# A nanobody against a helix-hairpin-helix protein from Ignavibacteria

A surface that mixes aromatic rings, charged side chains and exposed backbone poses a chemical problem: a binder must cover the rings while compensating polar groups for the water they lose. Such a site occurs on the helix-hairpin-helix DNA-binding motif class 1 domain-containing protein from unclassified Ignavibacteria.

Target sequence: MLWFEYVPFSWYRTDYINGKIIKQSVNINTVSLKNFKQNFNWIVSDDKAIKILNLRKALGKIKDIDDLKQIKGLTNNEIEWIARFTHT

Starting nanobody: DVQLVESGGGLVQPGGSLRLSCAASESILSLYNMAWYRQGPGEQRELVAVITPQGLTGYADSVKGRFTISRDNAKNMVYLLMSNLRPEDTAVYYCNRGRNGPWGQGTQVTVSS

Modelled complex:
């Protein structure tokens, strides 16, 4: 299996001990641009990924996923999908 | 270099059903998340459904319970079964493995009485 390009992001796995589905989540404040692109290219294009991480840098930290609403061109649909698979 | 061809669109009445198909040009499609997007008049392309290589699915809230994404890796096909269609579902529908392109021509779905 190639390192990241061909291993799809999986937002669900089974907790083997408890048999429950666990939603996996990416820390939006620590993820690299490379990994953000690879994990979220199905949600946002590369140019929007760059804008998100530039906002992170400008704010110091994304405290609330709704901070993303200030990014021009980023739609509510995209923000909602990002919110499902990230945490602050 | 993967080419994706969408089909199965058409004119349908509210409450109706359609099944969209996405044919891929290469057999490695099973290695990627696949998604359906749609673009309504004057709108940006929105992500409506996704399926992982493992078969896990996700849906936008606007279509949840009405749309079903599936895949047939042996045939290099992805499907979107749309039920209980509403006028708001009118759009050109696209399949892709990501937003960076390239995009096919899509398939028009029109829900109108």
């Amino acid at each position: 299996m190639l390192w990241f390009e061909y291993v799809p992001f999986s937002w669900y796995r089974t907790d083997y001990i408890n048999g429950k589905i666990i939603k996996q989540s990416v820390n939006i404040n620590t993820v690299s641009l490379k990994n953000f692109k690879q994990n979220f290219n199905w949600i946002v294009s590369d140019d929007k990924a760059i804008k998100i991480l530039n906002l992170r840098k400008a704010l110091g930290k994304i405290k609330d996923i709704d901070d993303l609403k200030q990014i021009k061109g980023l739609t509510n649909n995209e923000i909602e999908w990002i919110a499902r698979f990230t945490h602050t | 270099d993967v080419q994706l061809v969408e089909s199965g669109g058409g004119l349908v009445q509210p409450g109706g059903s359609l099944r969209l198909s996405c044919a891929a040009s290469e057999s490695i499609l099973s290695l990627y998340n696949m998604a359906w997007y749609r673009q309504g008049p004057g709108e940006q392309r929105e992500l409506v459904a996704v399926i992982t290589p493992q078969g896990l699915t996700g849906y936008a809230d606007s279509v949840k319970g009405r749309f079903t994404i599936s895949r047939d890796n042996a045939k290099n096909m992805v499907y979107l079964l749309m039920s209980n269609l509403r006028p708001e579902d009118t759009a050109v529908y696209y399949c892709n493995r990501g937003r960076n392109g390239p995009w096919g021509q899509g398939t028009q779905v029109t829900v109108s009485s």

All structures and outcomes here are computed predictions, and none is confirmed by experiment. Numbering is sequential along each chain and follows no antibody scheme.

At the start, the binder's Leu47 and Val50 rest against target Trp42 and Trp81, its Asp61 forms a salt bridge with target Arg84, and its CDR3 loop runs along target Asn41 to Asp46. Each design makes one replacement in the best binder so far, called the working design.

## Asn33 to Gln

According to the prediction, Asn33 to Gln makes the binder no better or worse at holding the target. In CDR1, asparagine only grazes target Pro8, Phe9, Trp11 and Trp42. The longer glutamine settles against Trp42, but binder Tyr32 leaves target Tyr6, which may offset the gain. Asn33 stays.

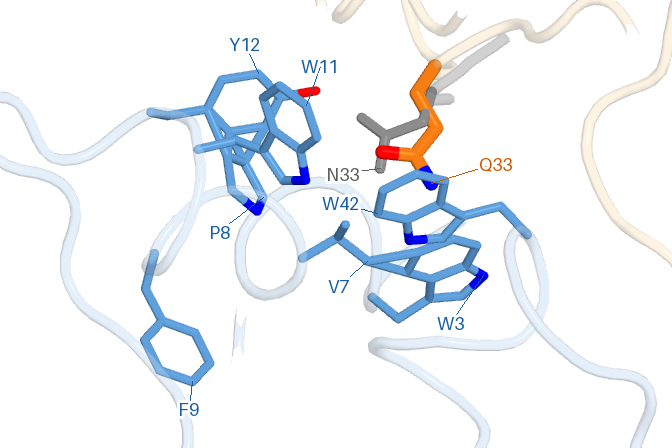
Asn33 to Gln, with the old side chain gray, the new one orange and target residues, including Trp11 and Trp42, blue. Dashes in these pictures mark polar contacts in a single prediction; the text follows the consensus of the predictions, so the two can differ.

## Thr57 to Gln

Compared with the working design, the binder carrying Thr57 to Gln shows essentially no change in predicted affinity. This CDR2 threonine has no stable contact, and glutamine merely brushes target Trp11, probably burying too little surface to matter. Thr57 is retained.

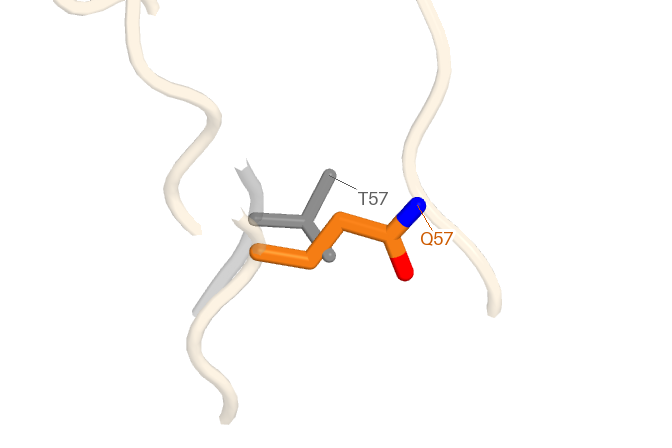
Thr57 to Gln, with no target residue near enough to be drawn.

## Tyr59 to Gly

When Tyr59 to Gly is introduced, the modelled complex is weaker. This CDR2 tyrosine hydrogen-bonds to target Arg84 through its backbone. Glycine could do likewise, but the variant cannot be placed reliably on the target. Losing the ring may loosen the strand that presents this bond, and Tyr59 stays.

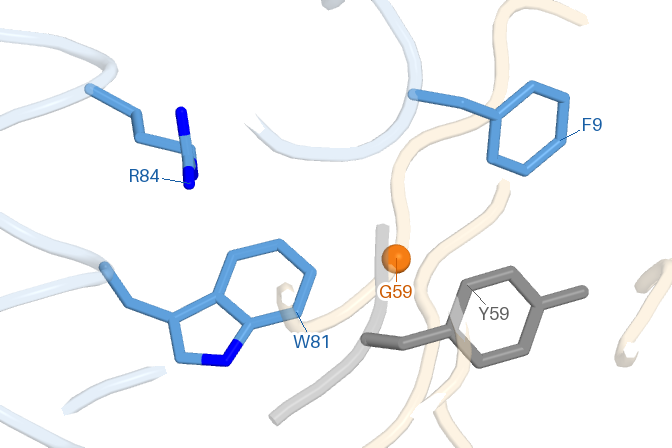
Tyr59 to Gly beside target Phe9, Trp81 and Arg84.

## Asn100 to Ser

The predicted result of Asn100 to Ser is poorer binding. In CDR3, asparagine lies against target Asp46 and hydrogen-bonds to both its backbone and its side chain. Serine may be too short to reproduce this, although the variant's position on the target is uncertain. Asn100 is kept.

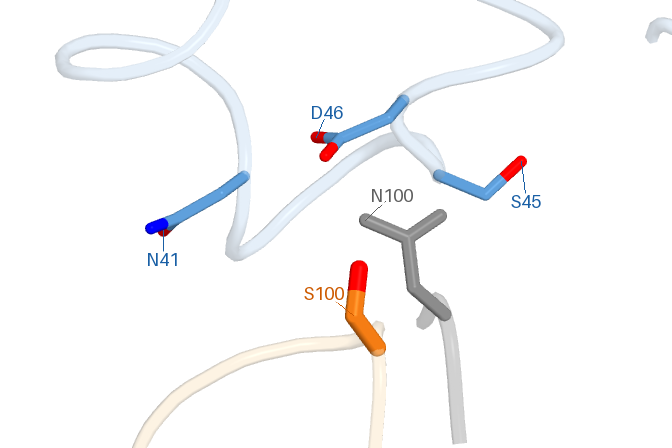
Asn100 to Ser beside target Asn41, Ser45 and Asp46.

## Thr57 to Val

The prediction has Thr57 to Val leaving the binder's hold about the same. A methyl replaces a hydroxyl, and neither residue engages the target steadily. The binder shifts and its Tyr32 loses target Tyr6, at no evident cost. The working design is unchanged.

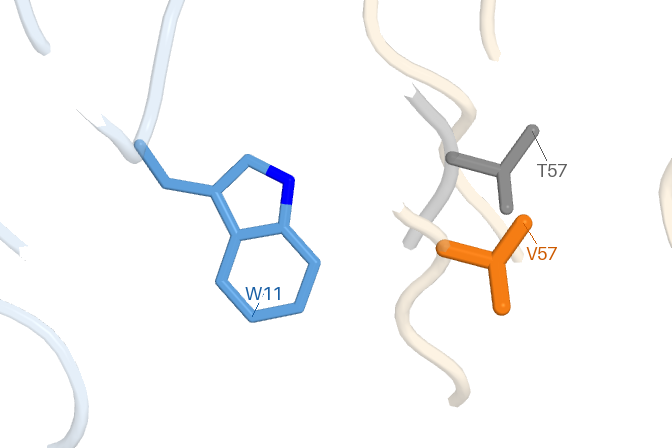
Thr57 to Val near target Trp11.

## Pro53 to Leu

Relative to the working design, Pro53 to Leu brings a large loss of predicted affinity. Contacts do not explain it: proline has no lasting target partner, and the variant has no dependable binding geometry. The proline ring restricts the backbone and may hold CDR2 in shape. Pro53 remains.

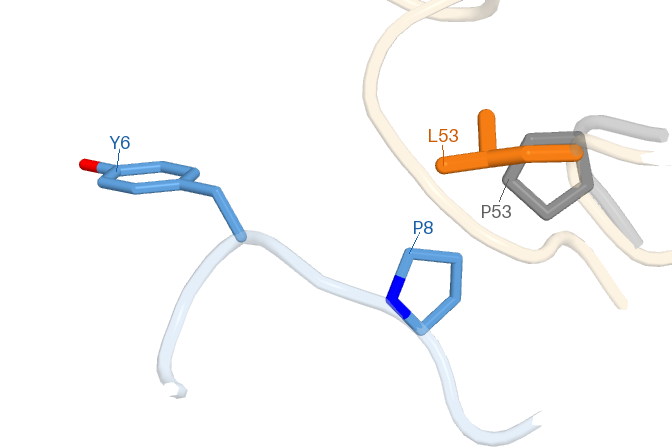
Pro53 to Leu, with the variant laid onto the earlier design's pose, near target Tyr6 and Pro8.

## Gly58 to Arg

With Gly58 to Arg, the computed complex is about as tight as before. This CDR2 glycine scarcely reaches target Trp81, whereas arginine lies against both Trp11 and Trp81. However, its positive charge approaches target Arg84, and binder Leu56 loses target Tyr12. These effects plausibly cancel, and Gly58 stays.

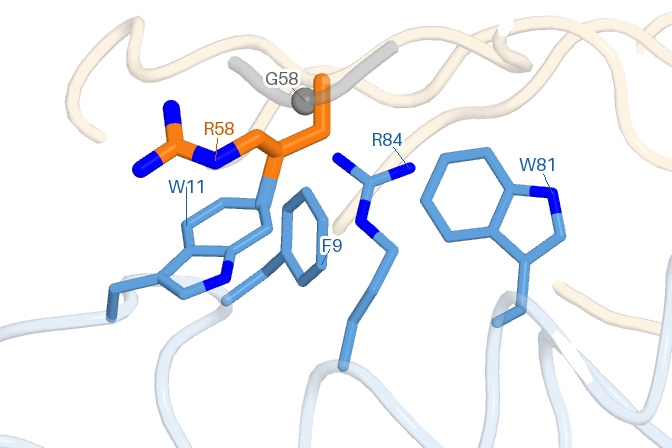
Gly58 to Arg among target Phe9, Trp11, Trp81 and Arg84.

## Tyr32 to His

For Tyr32 to His, the prediction is improved binding. This CDR1 position exchanges contact with target Tyr6 for contact with Phe4, while binder Leu56 parts from target Tyr12. The smaller ring may fit the target's N-terminal segment better, though the contacts offer no clear reason. His32 enters the working design.

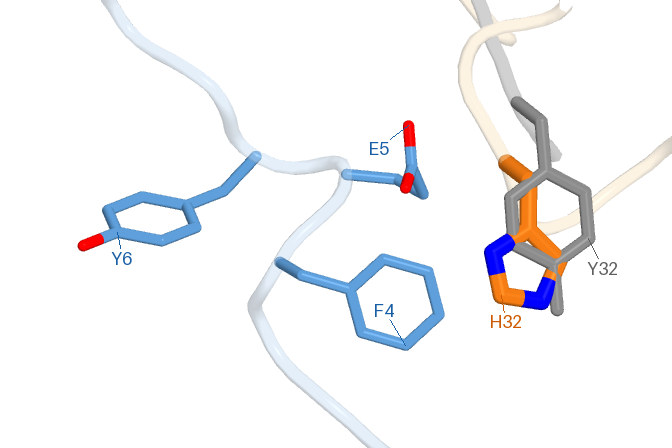
Tyr32 to His beside target Phe4, Glu5 and Tyr6.

## Val50 to Leu

According to the prediction, Val50 to Leu makes the binder worse at holding the target. In the working design, this CDR2 valine meets target Trp11, Trp42 and Trp81; leucine loses Trp11, and the binder shifts. Its Gln44 gains hydrogen bonds to target Lys48 and Gly73, but its Asp61 nears the like-charged target Glu80 and its Asn100 no longer nestles against target Asp46. The repositioning may cost more than it returns. Val50 stays.

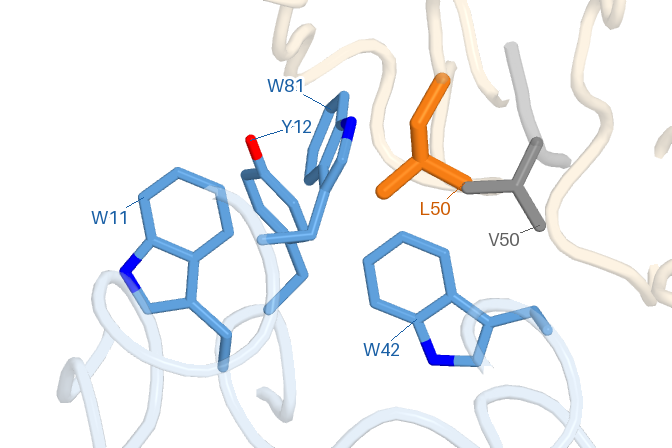
Val50 to Leu among target Trp11, Tyr12, Trp42 and Trp81.

## Leu31 to Arg

Against the working design, the binder carrying Leu31 to Arg shows similar predicted affinity. In CDR1, leucine leans on target Met1 and Phe4, while arginine finds no stable partner. That hydrophobic contact therefore seems to contribute little. The replacement is not adopted.

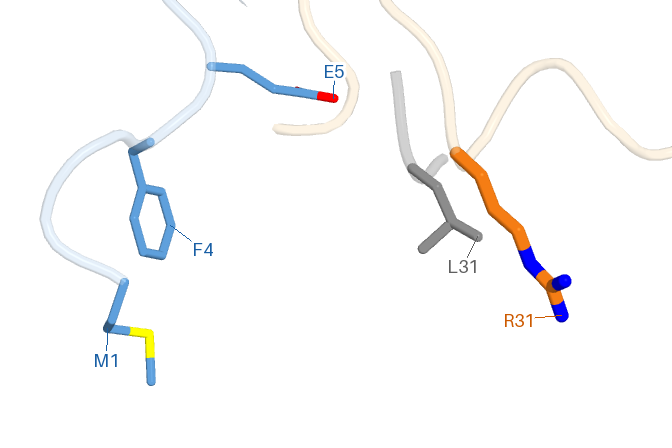
Leu31 to Arg near target Met1, Phe4 and Glu5.

## Thr57 to Tyr

When Thr57 to Tyr is introduced, the predicted complex is weaker. Threonine now skims target Trp11; with tyrosine, the binder moves and the ring just reaches target Tyr16. Valine also moves the binder, without penalty, so the trouble may lie in accommodating a bulky ring that gains so little contact. Thr57 is kept.

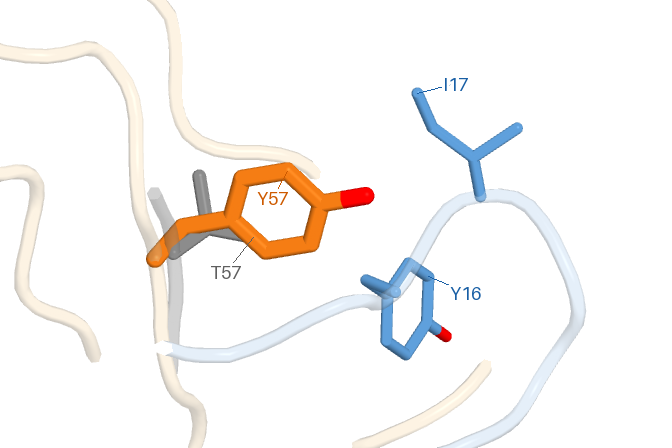
Thr57 to Tyr, with the old binder laid onto the new pose, near target Tyr16 and Ile17.

## Leu31 to Gln

The computed verdict on Leu31 to Gln is that binding is largely unaffected. Glutamine gives up target Met1 and Phe4 for a glancing contact with Tyr6. Binder Asn33 gains target Pro8 and Phe9, and binder Thr52 also meets Phe9, with no net benefit. Leu31 remains.

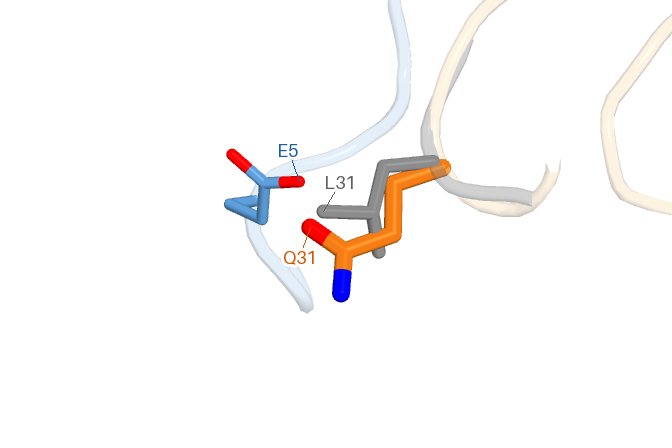
Leu31 to Gln, with the old binder laid onto the new pose, near target Glu5.

## Arg99 to Val

The prediction has Arg99 to Val making the binder better at holding the target. At this CDR3 position, both residues form a backbone-to-backbone hydrogen bond with target Asn41 and lie against Ile43, Val44 and Ser45. Valine forfeits arginine's salt bridge to target Glu78 and its hydrogen bond to the Ile43 backbone.

The binder also shifts: its Asn33 meets target Phe9, its Leu56 meets target Arg13, and its Asn100 loses packing against target Asp46. A nonpolar side chain may be cheaper to bury on this largely hydrophobic stretch than a charged one. Val99 is carried forward.

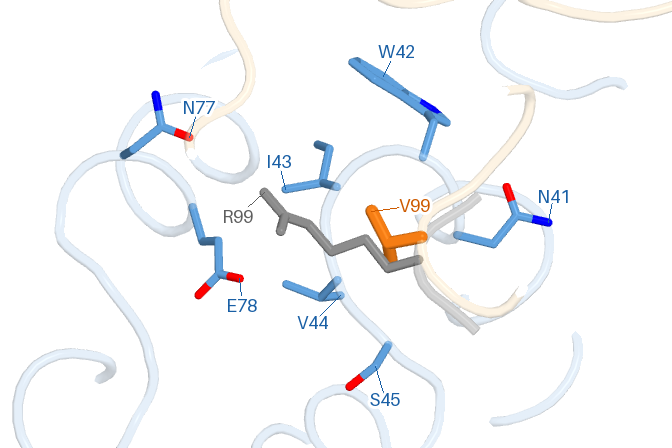
Arg99 to Val beside target Asn41 to Ser45, Asn77 and Glu78.

## Tyr59 to Phe

Compared with the working design, Tyr59 to Phe gives no appreciable change in computed affinity. The backbone hydrogen bond to target Arg84 survives, although binder Asn33 loses target Phe9. Together with the glycine design, this suggests that the ring matters and the hydroxyl is dispensable. Tyr59 stays.

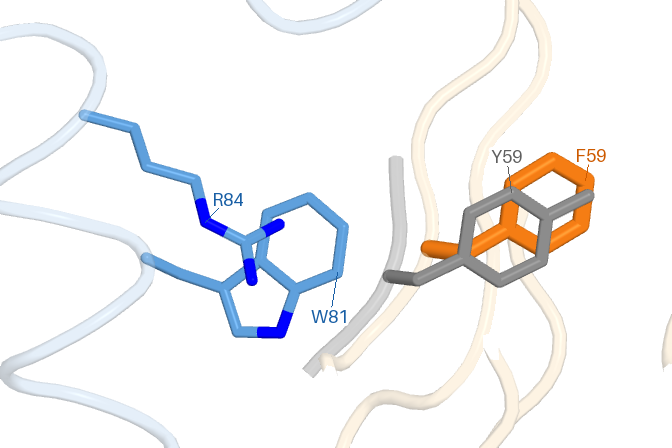
Tyr59 to Phe beside target Trp81 and Arg84.

## Val50 to Arg

With Val50 to Arg, the modelled complex is about as tight as before. Arginine keeps target Trp42 and trades Trp81 for Phe85. The binder shifts, separating its Asn33 from target Phe9 and its Leu56 from target Arg13. Size alone thus seems not to explain leucine's penalty; a flexible cation may find its own fit among aromatic rings. Val50 is retained.

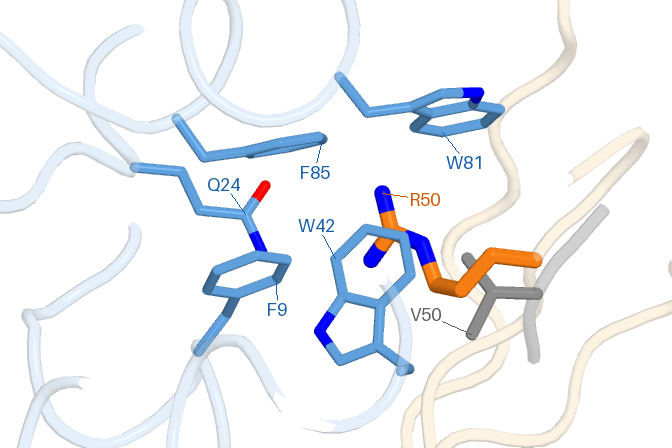
Val50 to Arg among target Trp42, Trp81 and Phe85.

## Leu56 to Glu

The predicted result of Leu56 to Glu is improved binding. This CDR2 leucine rests on target Arg13. Glutamate instead lies along target Ser10, Trp11 and Tyr12, hydrogen-bonding to Ser10 and to the backbone of Trp11 and Tyr12. Binder Val50 and Thr52 gain contact with target Trp11, while binder Asn33 loses target Phe9. The carboxylate probably satisfies loop donors that leucine cannot. Glu56 joins the working design.

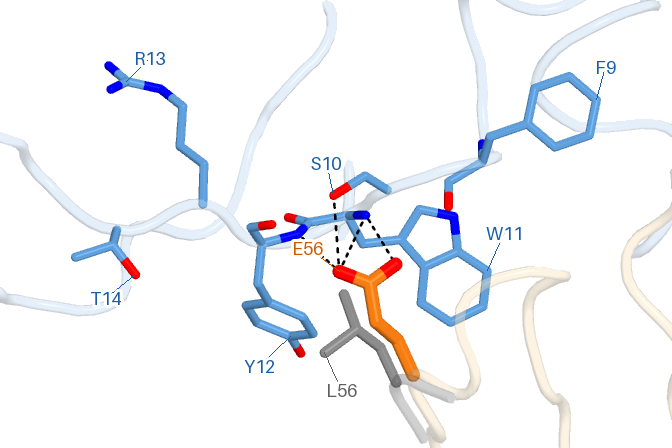
Leu56 to Glu along target Phe9 to Thr14.

## Thr52 to Phe

According to the prediction, Thr52 to Phe strengthens the binder's hold. This CDR2 threonine reaches only target Trp11, whereas phenylalanine sits among Trp11, Tyr12, Trp42 and Phe85. Binder Gln54 gains a hydrogen bond to the target's Tyr12 backbone, and binder Val50 loses target Trp11. Binder Glu56 gives up its bonds to target Ser10 and Trp11 but meets Ile21. Filling the aromatic cluster appears to outweigh the losses, and Phe52 is carried forward.

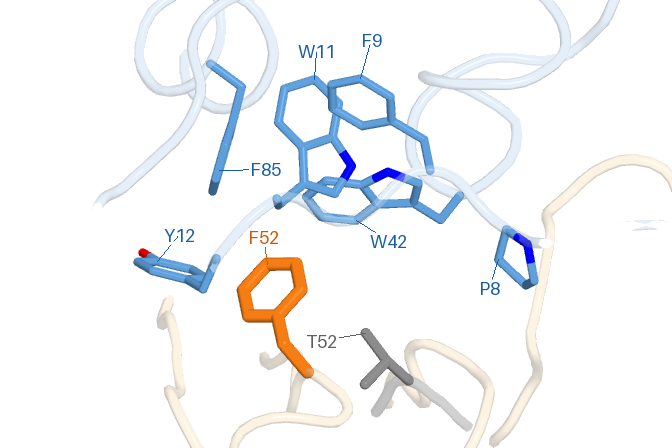
Thr52 to Phe among target Trp11, Tyr12, Trp42 and Phe85.

## Asn33 to Tyr

Relative to the working design, the binder carrying Asn33 to Tyr shows a loss of predicted affinity. Asparagine lightly touches target Trp11 and Trp42; tyrosine presses on Trp42 and hydrogen-bonds to target Asn41. Yet binder Gln54 loses its bond to target Tyr12, and binder Glu56 loses packing against target Tyr12 and Ile21. The large ring may win its contacts at CDR2's expense. Asn33 stays.

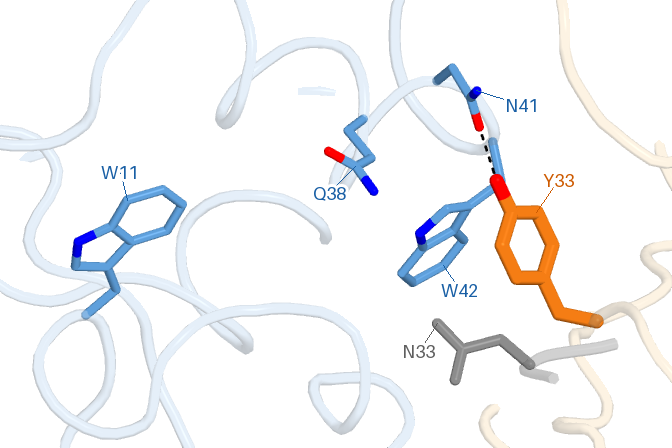
Asn33 to Tyr beside target Trp11, Gln38, Asn41 and Trp42.

## Val99 to Met

When Val99 to Met is introduced, the predicted strength of the complex is little different. Methionine preserves the backbone bond to target Asn41 and the contacts with Ile43, Val44 and Ser45, but lacks the one valine now makes with Trp42. Either nonpolar side chain seems adequate, and Val99 remains.

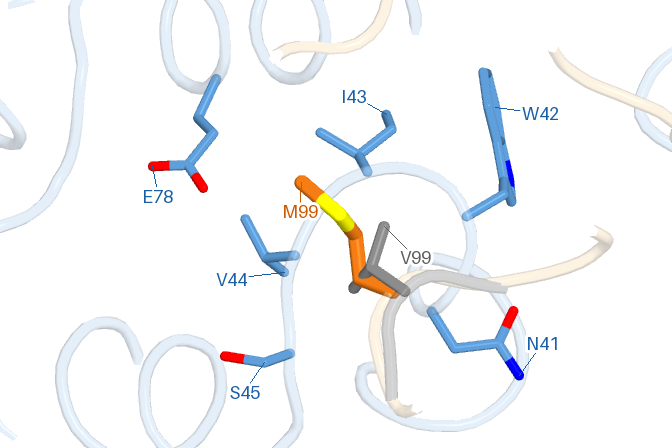
Val99 to Met beside target Asn41 to Ser45 and Glu78.

## Tyr32 to His, Thr52 to Phe, Leu56 to Glu and Arg99 to Val together

The best design overall combines these replacements. It is predicted to bind far better than the starting nanobody, and its interface is modelled with confidence.

Final sequence: DVQLVESGGGLVQPGGSLRLSCAASESILSLHNMAWYRQGPGEQRELVAVIFPQGETGYADSVKGRFTISRDNAKNMVYLLMSNLRPEDTAVYYCNRGVNGPWGQGTQVTVSS

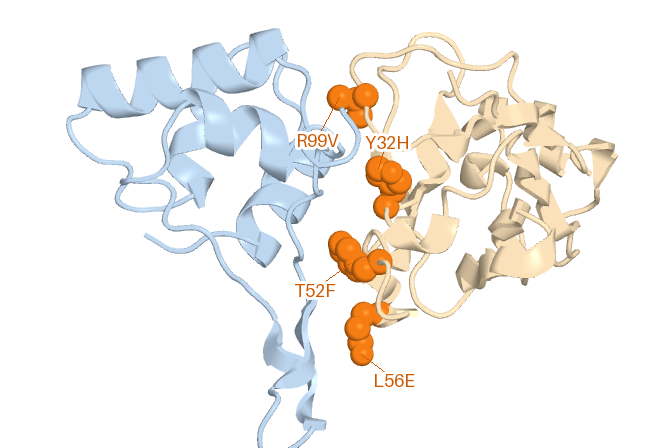
The whole final complex, with the target pale blue, the binder pale orange and the side chains that differ from the start as orange spheres.

## What the target wants from a binder

The predictions favor an aromatic ring at binder position 52, within the cluster of target Trp11, Tyr12, Trp42 and Phe85, and glutamate over leucine at position 56, beside target Tyr12. In CDR3 they favor nonpolar valine or methionine at 99, against target Ile43 to Ser45, and asparagine at 100 to hydrogen-bond with target Asp46. Histidine is preferred to tyrosine at binder position 32, though its partner varies and is target Pro8 in the final complex.

The framework also carries the modelled interface, although no replacement tests it. Binder Tyr37 and Gln44 offer hydrogen bonds to the target's Trp42 backbone and Lys48 respectively, binder Leu47 covers target Trp42 and Trp81, and binder Asp61 pairs with target Arg84.

Elsewhere in the binder, the predictions favor keeping Pro53 and a ring at 59, probably for structural support, and avoiding leucine at 50 and tyrosine at 33 or 57. Position 31 tolerates polar replacements without gain. Added contacts do not by themselves improve predicted binding, so each should be weighed against what it displaces nearby.